# Substitutions in a nanobody against Streptomyces liangshanensis HA039_15255

The target was the nucleoid-associated protein HA039_15255 from Streptomyces liangshanensis.

Target sequence: MSQLLQQAQQMQAGLLAAQRELTELAIEGSAGGGAVRVTVDGALQLKHVFIAPEAADPNDTEHLARLILTATENARASARETATSALLPAIADTLTHGIRQHLDPRHPNAAQRPRPTPE

Starting nanobody, numbered sequentially: QVQLVESGGGVVQTGDSLMLSCTVSGHTSNIYAMGWFRQTPRKQREFVAAILVSNGNKIYGNSVKGRFTVSRDNAKNMVYLRMNSLKPEDTAVYFCAVILDRSKAPIMPDGYNYWGQGTQVTVSS

In silico complex, binder last:
Amino acid sequence: MSQLLQQAQQMQAGLLAAQRELTELAIEGSAGGGAVRVTVDGALQLKHVFIAPEAADPNDTEHLARLILTATENARASARETATSALLPAIADTLTHGIRQHLDPRHPNAAQRPRPTPE
Amino acid sequence: QVQLVESGGGVVQTGDSLMLSCTVSGHTSNIYAMGWFRQTPRKQREFVAAILVSNGNKIYGNSVKGRFTVSRDNAKNMVYLRMNSLKPEDTAVYFCAVILDRSKAPIMPDGYNYWGQGTQVTVSS
């Protein structure tokens, strides 16, 4: 019981550390050939918008709004993919380990068997 | 089957700018992302920046965001790192690398399939 709890706490700490690293990233998407660039972090928080002066036409603000939306969605798509790729191996390992321990009929009473050395 | 060669490293002063280049050759059709890492003698490799090939989106690490820019020449399979406002803390060997596998995170060195030899950047006070 205490070994399983300790392993779960270590996995939780690893996931929280990975989530913190994601929020420190800057992911930039663009539109209009780079005239609009939007930066989000790995938690999808909007951090920065760059607009080139040539894209800021006061007589066509709807076009600028569309460029901002496009750049934002491009950035958010990459941020979601990055977050999934960074977190998915830790989540999959957690599920596989828990399933194997739960389904192994020897596991509750297998404490006398040599355990794998943590690396 | 992918080869990477960095160039553009050197000795510069605090506040200077420098641009690193990475030529990517060989079987390049399956590249998912191109990244830059840096390493000092006593530290693990630090993620610097990456660019995704399919859409040109860019990812920056915390220590360089706002100062460094990654870019790619689509026609030549070259990737660049423009480094502005350099600090002594930026002194390191800089490596370019590529990922082929879309399931790997560009921020993690373990996911990269091919690495360059590295180029030294030294920023003096």

All structures and binding effects here were computed rather than measured, and may be mistaken.

1. The nanobody substitution I59V, in CDR2, made predicted affinity fall sharply. In the starting design, which served as the reference, I59 lay against target L25 and I27. Valine is one carbon shorter and may have underfilled this hydrophobic patch, although the variant could not be placed reliably on the target.

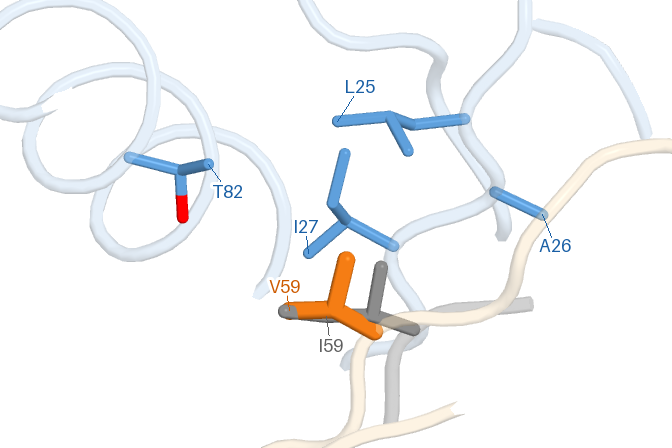
I59V near target L25, A26, I27 and T82, with the old side chain gray, the new one orange and target residues blue. These views use one predicted model apiece and draw its polar contacts as dashes; the text goes by what most predictions agree on, which may be fewer bonds.

2. N57F, also in CDR2, underperformed the reference in silico. N57 had rested on a target helix, hydrogen bonding to S78 and the backbone of N74. A phenyl ring cannot make those bonds, a likely reason for the loss, but the variant's binding position was uncertain.

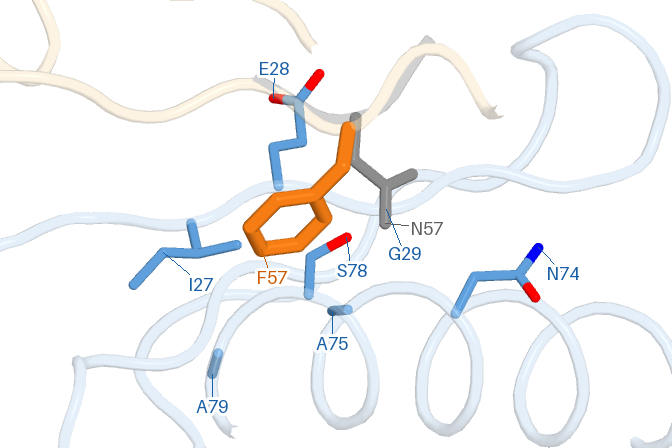
N57F overlaid on the reference pose, near target N74, A75 and S78.

3. Pairing I59T with I107L in CDR3 gave a much poorer predicted binder, with no dependable pose. Both isoleucines had contacted target L25. Threonine brings a hydroxyl to a nonpolar surface and leucine branches at a different point, so either could have spoiled the fit.

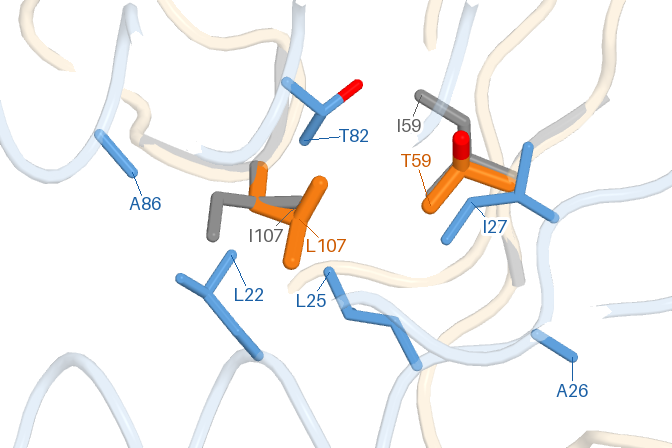
I59T and I107L overlaid on the reference pose, near target L22, L25, I27 and T82.

4. With M108Q in CDR3, predicted affinity rose greatly. M108 had made no lasting contact, whereas Q108 leaned on target A86 and hydrogen bonded to its backbone. The amide may have helped secure this end of the helix, but the nanobody also shifted on the target, so the gain cannot be assigned to that bond alone. This variant became the reference.

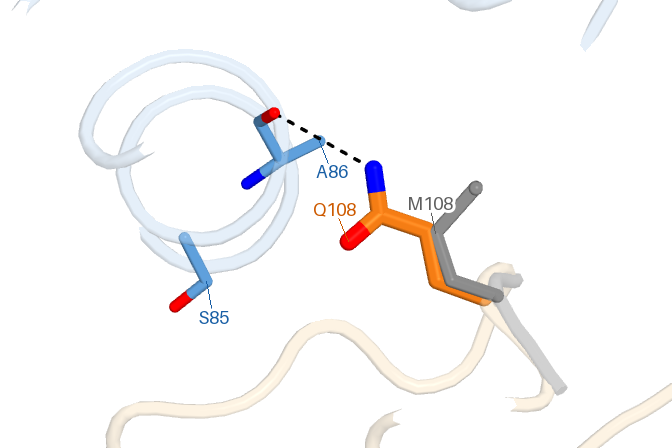
M108Q beside target S85 and A86.

5. The CDR3 variant carrying S103N and K104A underperformed by a wide margin in silico. Both original residues had only grazed target S85. A104 still did, and N103 formed a backbone hydrogen bond to it, but nanobody Q108 lost its bond to target A86. Gaining a bond in one place can coincide with losing another nearby.

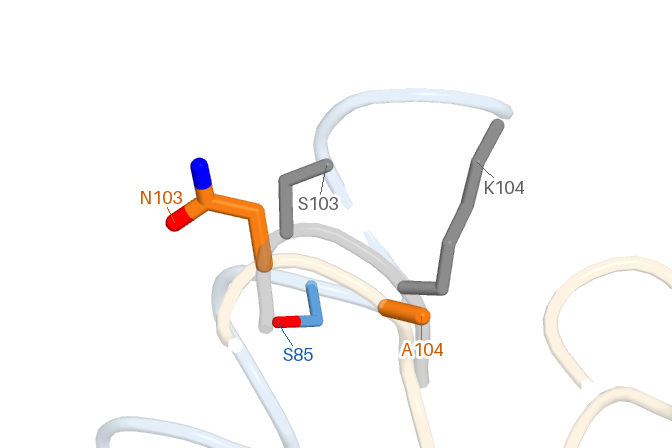
S103N and K104A beside target S85.

6. Combining N55G in CDR2 with Q108L lowered predicted affinity steeply. Glycine gave up the hydrogen bond from N55 to target S78, while leucine lost the bond to target A86 and scarcely reached that residue. Polar contacts vanished at two points along the helix, and this variant could not show which change mattered more.

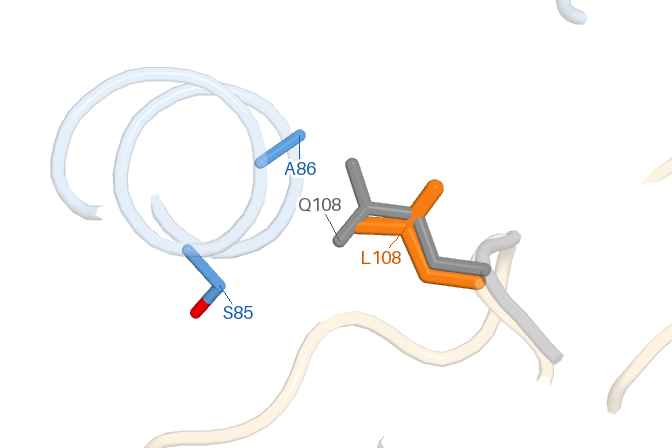
Q108L beside target S85 and A86.

7. Y32R, in CDR1, was a far poorer predicted binder than the reference. Y32 had both packed against target E81 and hydrogen bonded to it. Arginine might seem a natural partner for glutamate, yet R32 found no stable contact, and nanobody Q108 came away from target A86. Nanobody R102 already paired with E81, so a ring with a hydroxyl probably suited this spot better than another positive charge.

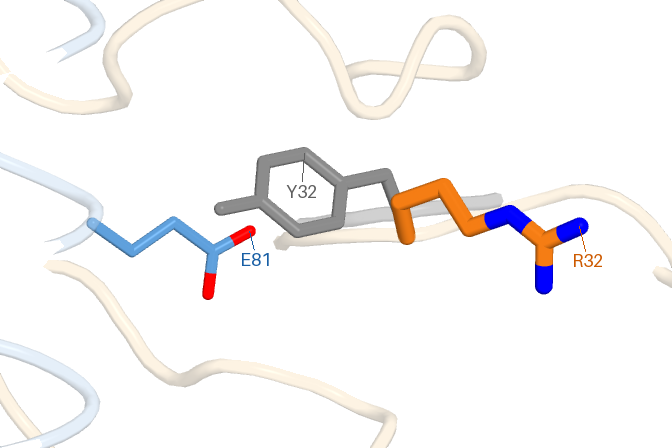
Y32R beside target E81.

8. Predicted affinity dropped heavily with A105F in CDR3. The small A105 had sat against target S85 and A86. A phenyl ring may have been too bulky so near the helix, though the modelled pose was too uncertain to confirm a clash.

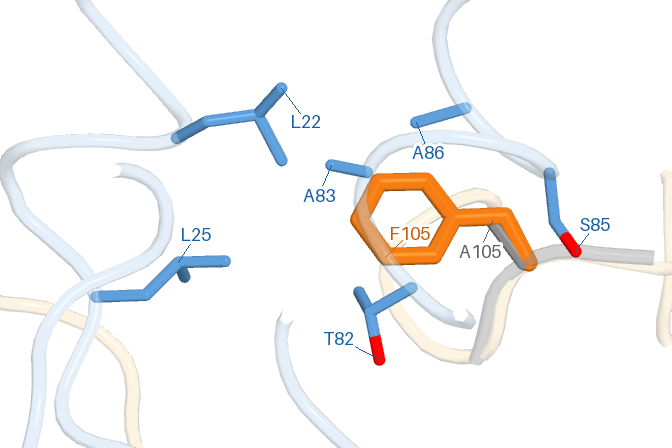
A105F overlaid on the reference pose, near target T82, S85 and A86.

9. I59F underperformed in silico. The ring kept contact with target I27 but exchanged L25 for S78. Elsewhere, nanobody N55 lost its hydrogen bond to S78, N57 stopped packing there, and A105 moved from target S85 toward T82. The larger side chain apparently unsettled its neighbours while leaving L25 less well covered.

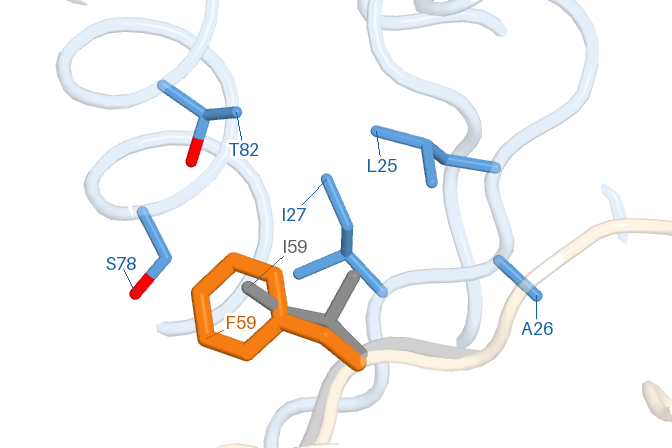
I59F among target L25, I27, S78 and T82.

10. A105H yielded a much poorer predicted binder, and its placement on the target was unresolved. Histidine is more polar than phenylalanine, but it too put a ring where alanine had met target S85 and A86. The two results suggested that space was the constraint.

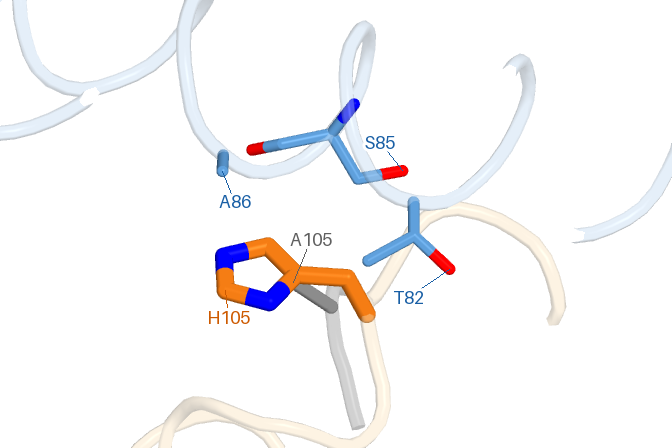
A105H near target T82, S85 and A86.

11. Under I59M, predicted affinity fell far below that of the reference. Methionine reached target I27 and T82 but not L25, and the hydrogen bonds from nanobody N55 and Q108 disappeared. Since shorter, aromatic and flexible replacements had all fared worse, position 59 seemed to need the shape of isoleucine as well as its hydrophobicity.

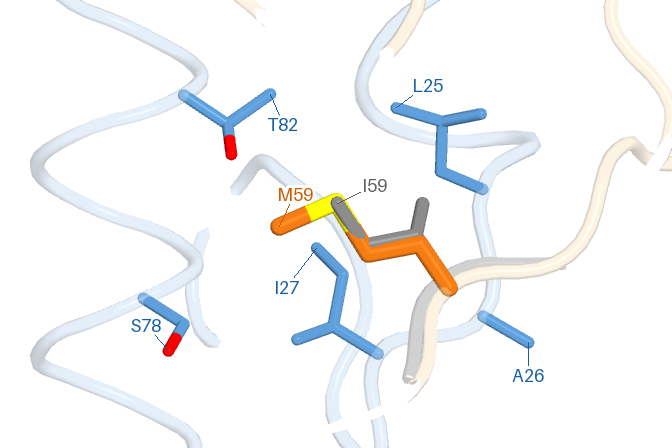
I59M among target L25, I27 and T82.

12. I107V strongly underperformed the reference in silico. I107 had spanned target L25 and T82, while valine reached only L25. Nanobody I59 also lost L25, and K65 and Q108 lost their hydrogen bonds to the backbone of target E24 and A86, respectively. Trimming this side chain probably loosened packing that supported the wider interface.

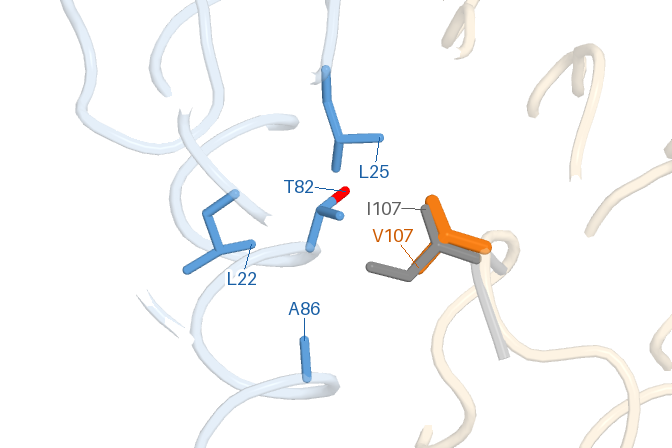
I107V near target L22, L25, T82 and A86.

13. A large fall in predicted affinity followed N55D. Aspartate hardly met target S78, to which N55 had hydrogen bonded, and nanobody Q108 no longer packed against target A86. The two side chains are similar in size, but aspartate cannot donate a hydrogen bond, and its charge may be unwelcome near target E81.

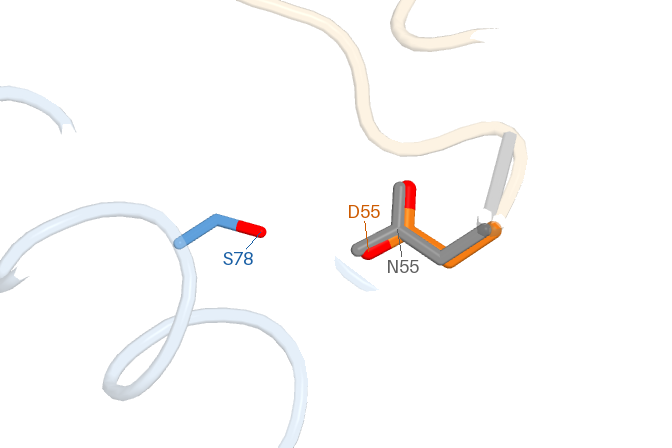
N55D beside target S78.

14. I99L, near the base of CDR3, outperformed the reference in silico. Neither residue made sustained contact with the target, so the contacts did not explain the gain. An effect on how the loop sat is one possibility. The substitution was carried into the new reference.

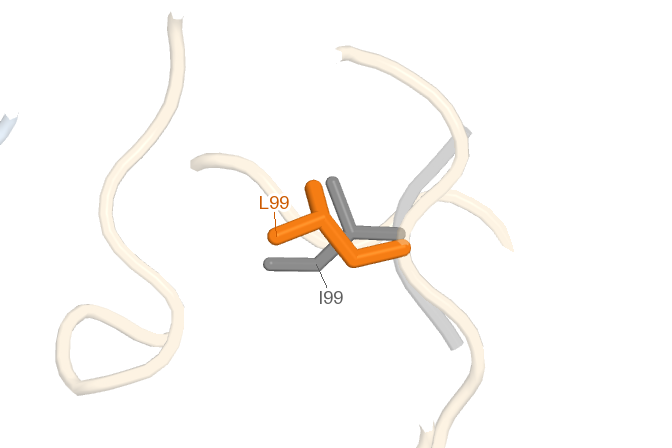
I99L, with no target residue close enough to be drawn.

15. Together, L52W in CDR2 and I107Y produced a better predicted binder. L52 had only brushed target S78, whereas W52 lay against both I27 and S78. Y107 retained target L25 and T82 and extended to L22 and A86. Nanobody N62 gained a backbone-to-backbone hydrogen bond with target E24, while K65 lost its bond there and N57 stopped packing on target E28 and S78. The broader aromatic coverage plausibly outweighed these losses, though neither substitution could be credited alone. Both entered the reference.

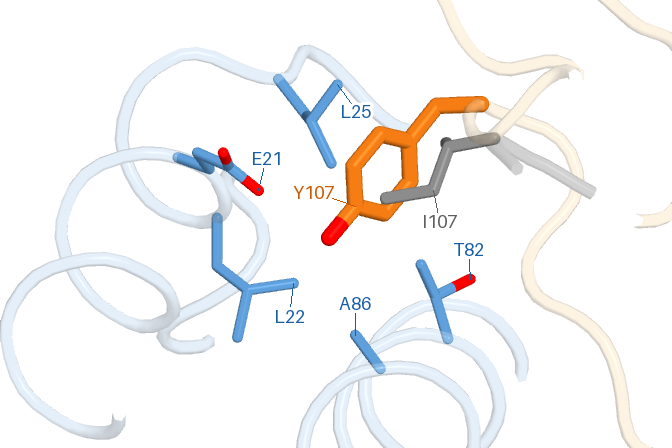
I107Y among target L22, L25, T82 and A86.

16. W52P sent predicted affinity down sharply. Proline made no persistent contact where tryptophan had covered target I27 and S78. Nanobody N57 regained packing on S78 but lost its hydrogen bond to it, and Y32 stopped packing on target E81. Removing the large ring probably left a gap, and proline may also have distorted CDR2.

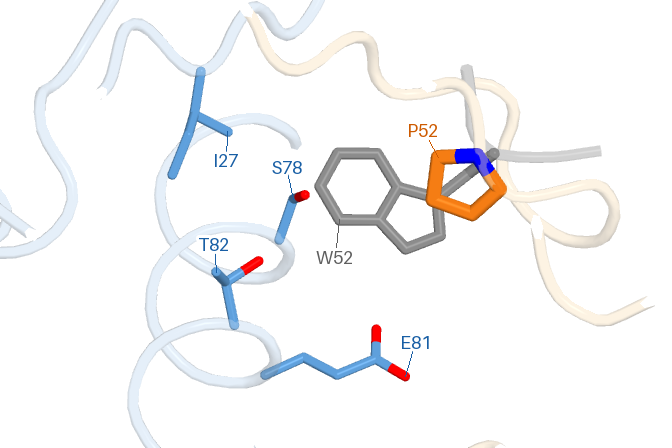
W52P near target I27, S78, E81 and T82.

17. K58R, in CDR2, left predicted affinity essentially unchanged, and K58 was retained. Lysine and arginine made the same backbone-to-backbone hydrogen bond with target E28. A contact made through the main chain would be expected to tolerate such a conservative swap.

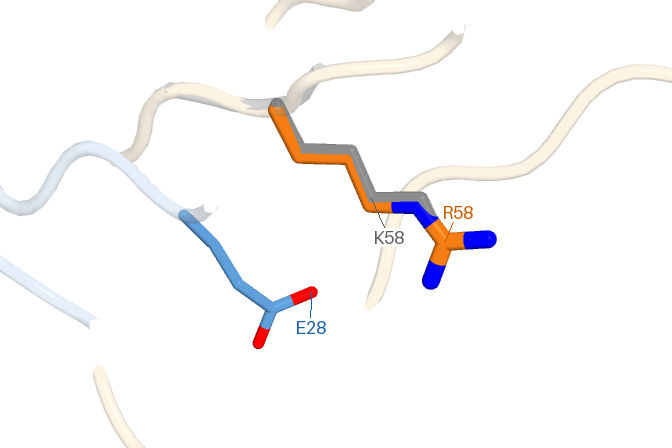
K58R beside target E28.

18. Q108L on its own performed about as well as the reference in silico, and Q108 stayed. In this background glutamine only skimmed target A86, while leucine packed against it. The earlier hydrogen bond was no longer there to lose, which shows how a residue's role can change with its neighbours. The result cast suspicion on N55G in variant 6, although the backgrounds differed.

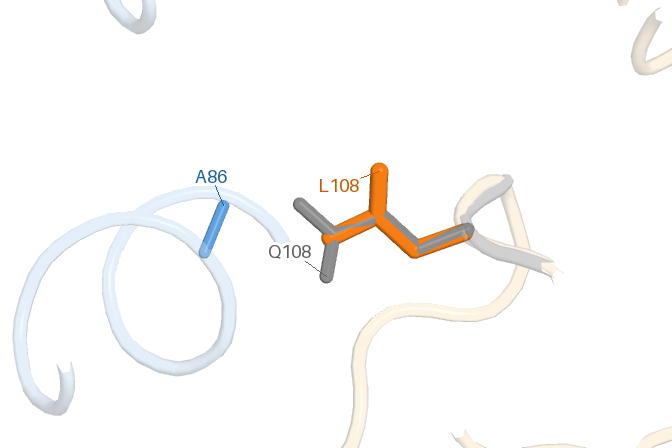
Q108L beside target A86.

The best design overall was variant 15, carrying L52W, I99L, I107Y and M108Q. It was a far better predicted binder than the starting nanobody, and its interface was modelled with confidence.

Final sequence: QVQLVESGGGVVQTGDSLMLSCTVSGHTSNIYAMGWFRQTPRKQREFVAAIWVSNGNKIYGNSVKGRFTVSRDNAKNMVYLRMNSLKPEDTAVYFCAVLLDRSKAPYQPDGYNYWGQGTQVTVSS

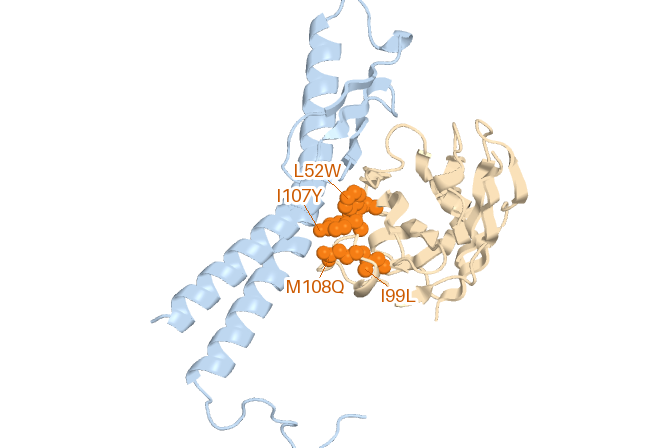
The final complex, with the target pale blue, the nanobody pale orange and side chains that differ from the start shown as orange spheres.

For this target, the predictions favored close hydrophobic coverage of L22, L25, I27 and T82. Nanobody I59 suited the patch at L25 and I27, framework F47 also covered L25, and the aromatic pair W52 and Y107 extended the packing onto the helix bearing S78, T82 and A86. Alongside, nanobody K58, Y60 and N62 made main-chain hydrogen bonds to target E28, A26 and E24, with K65 resting on A26.

Along that helix, the predictions also favored specific polar partners: nanobody N57 for target N74 and S78, Y32 and R102 for E81, and a backbone bond from S103 to S85. Asparagine was preferred at nanobody position 55 and alanine at 105, though neither was among the final design's main contacts. Leucine was favored at 99, while 58 accepted lysine or arginine and 108 ultimately accepted glutamine or leucine. The changes to avoid, by these predictions, were reshaping I59, shrinking the side chains at 52 or 107, placing rings at 57 or 105, and introducing arginine at 32 or aspartate at 55.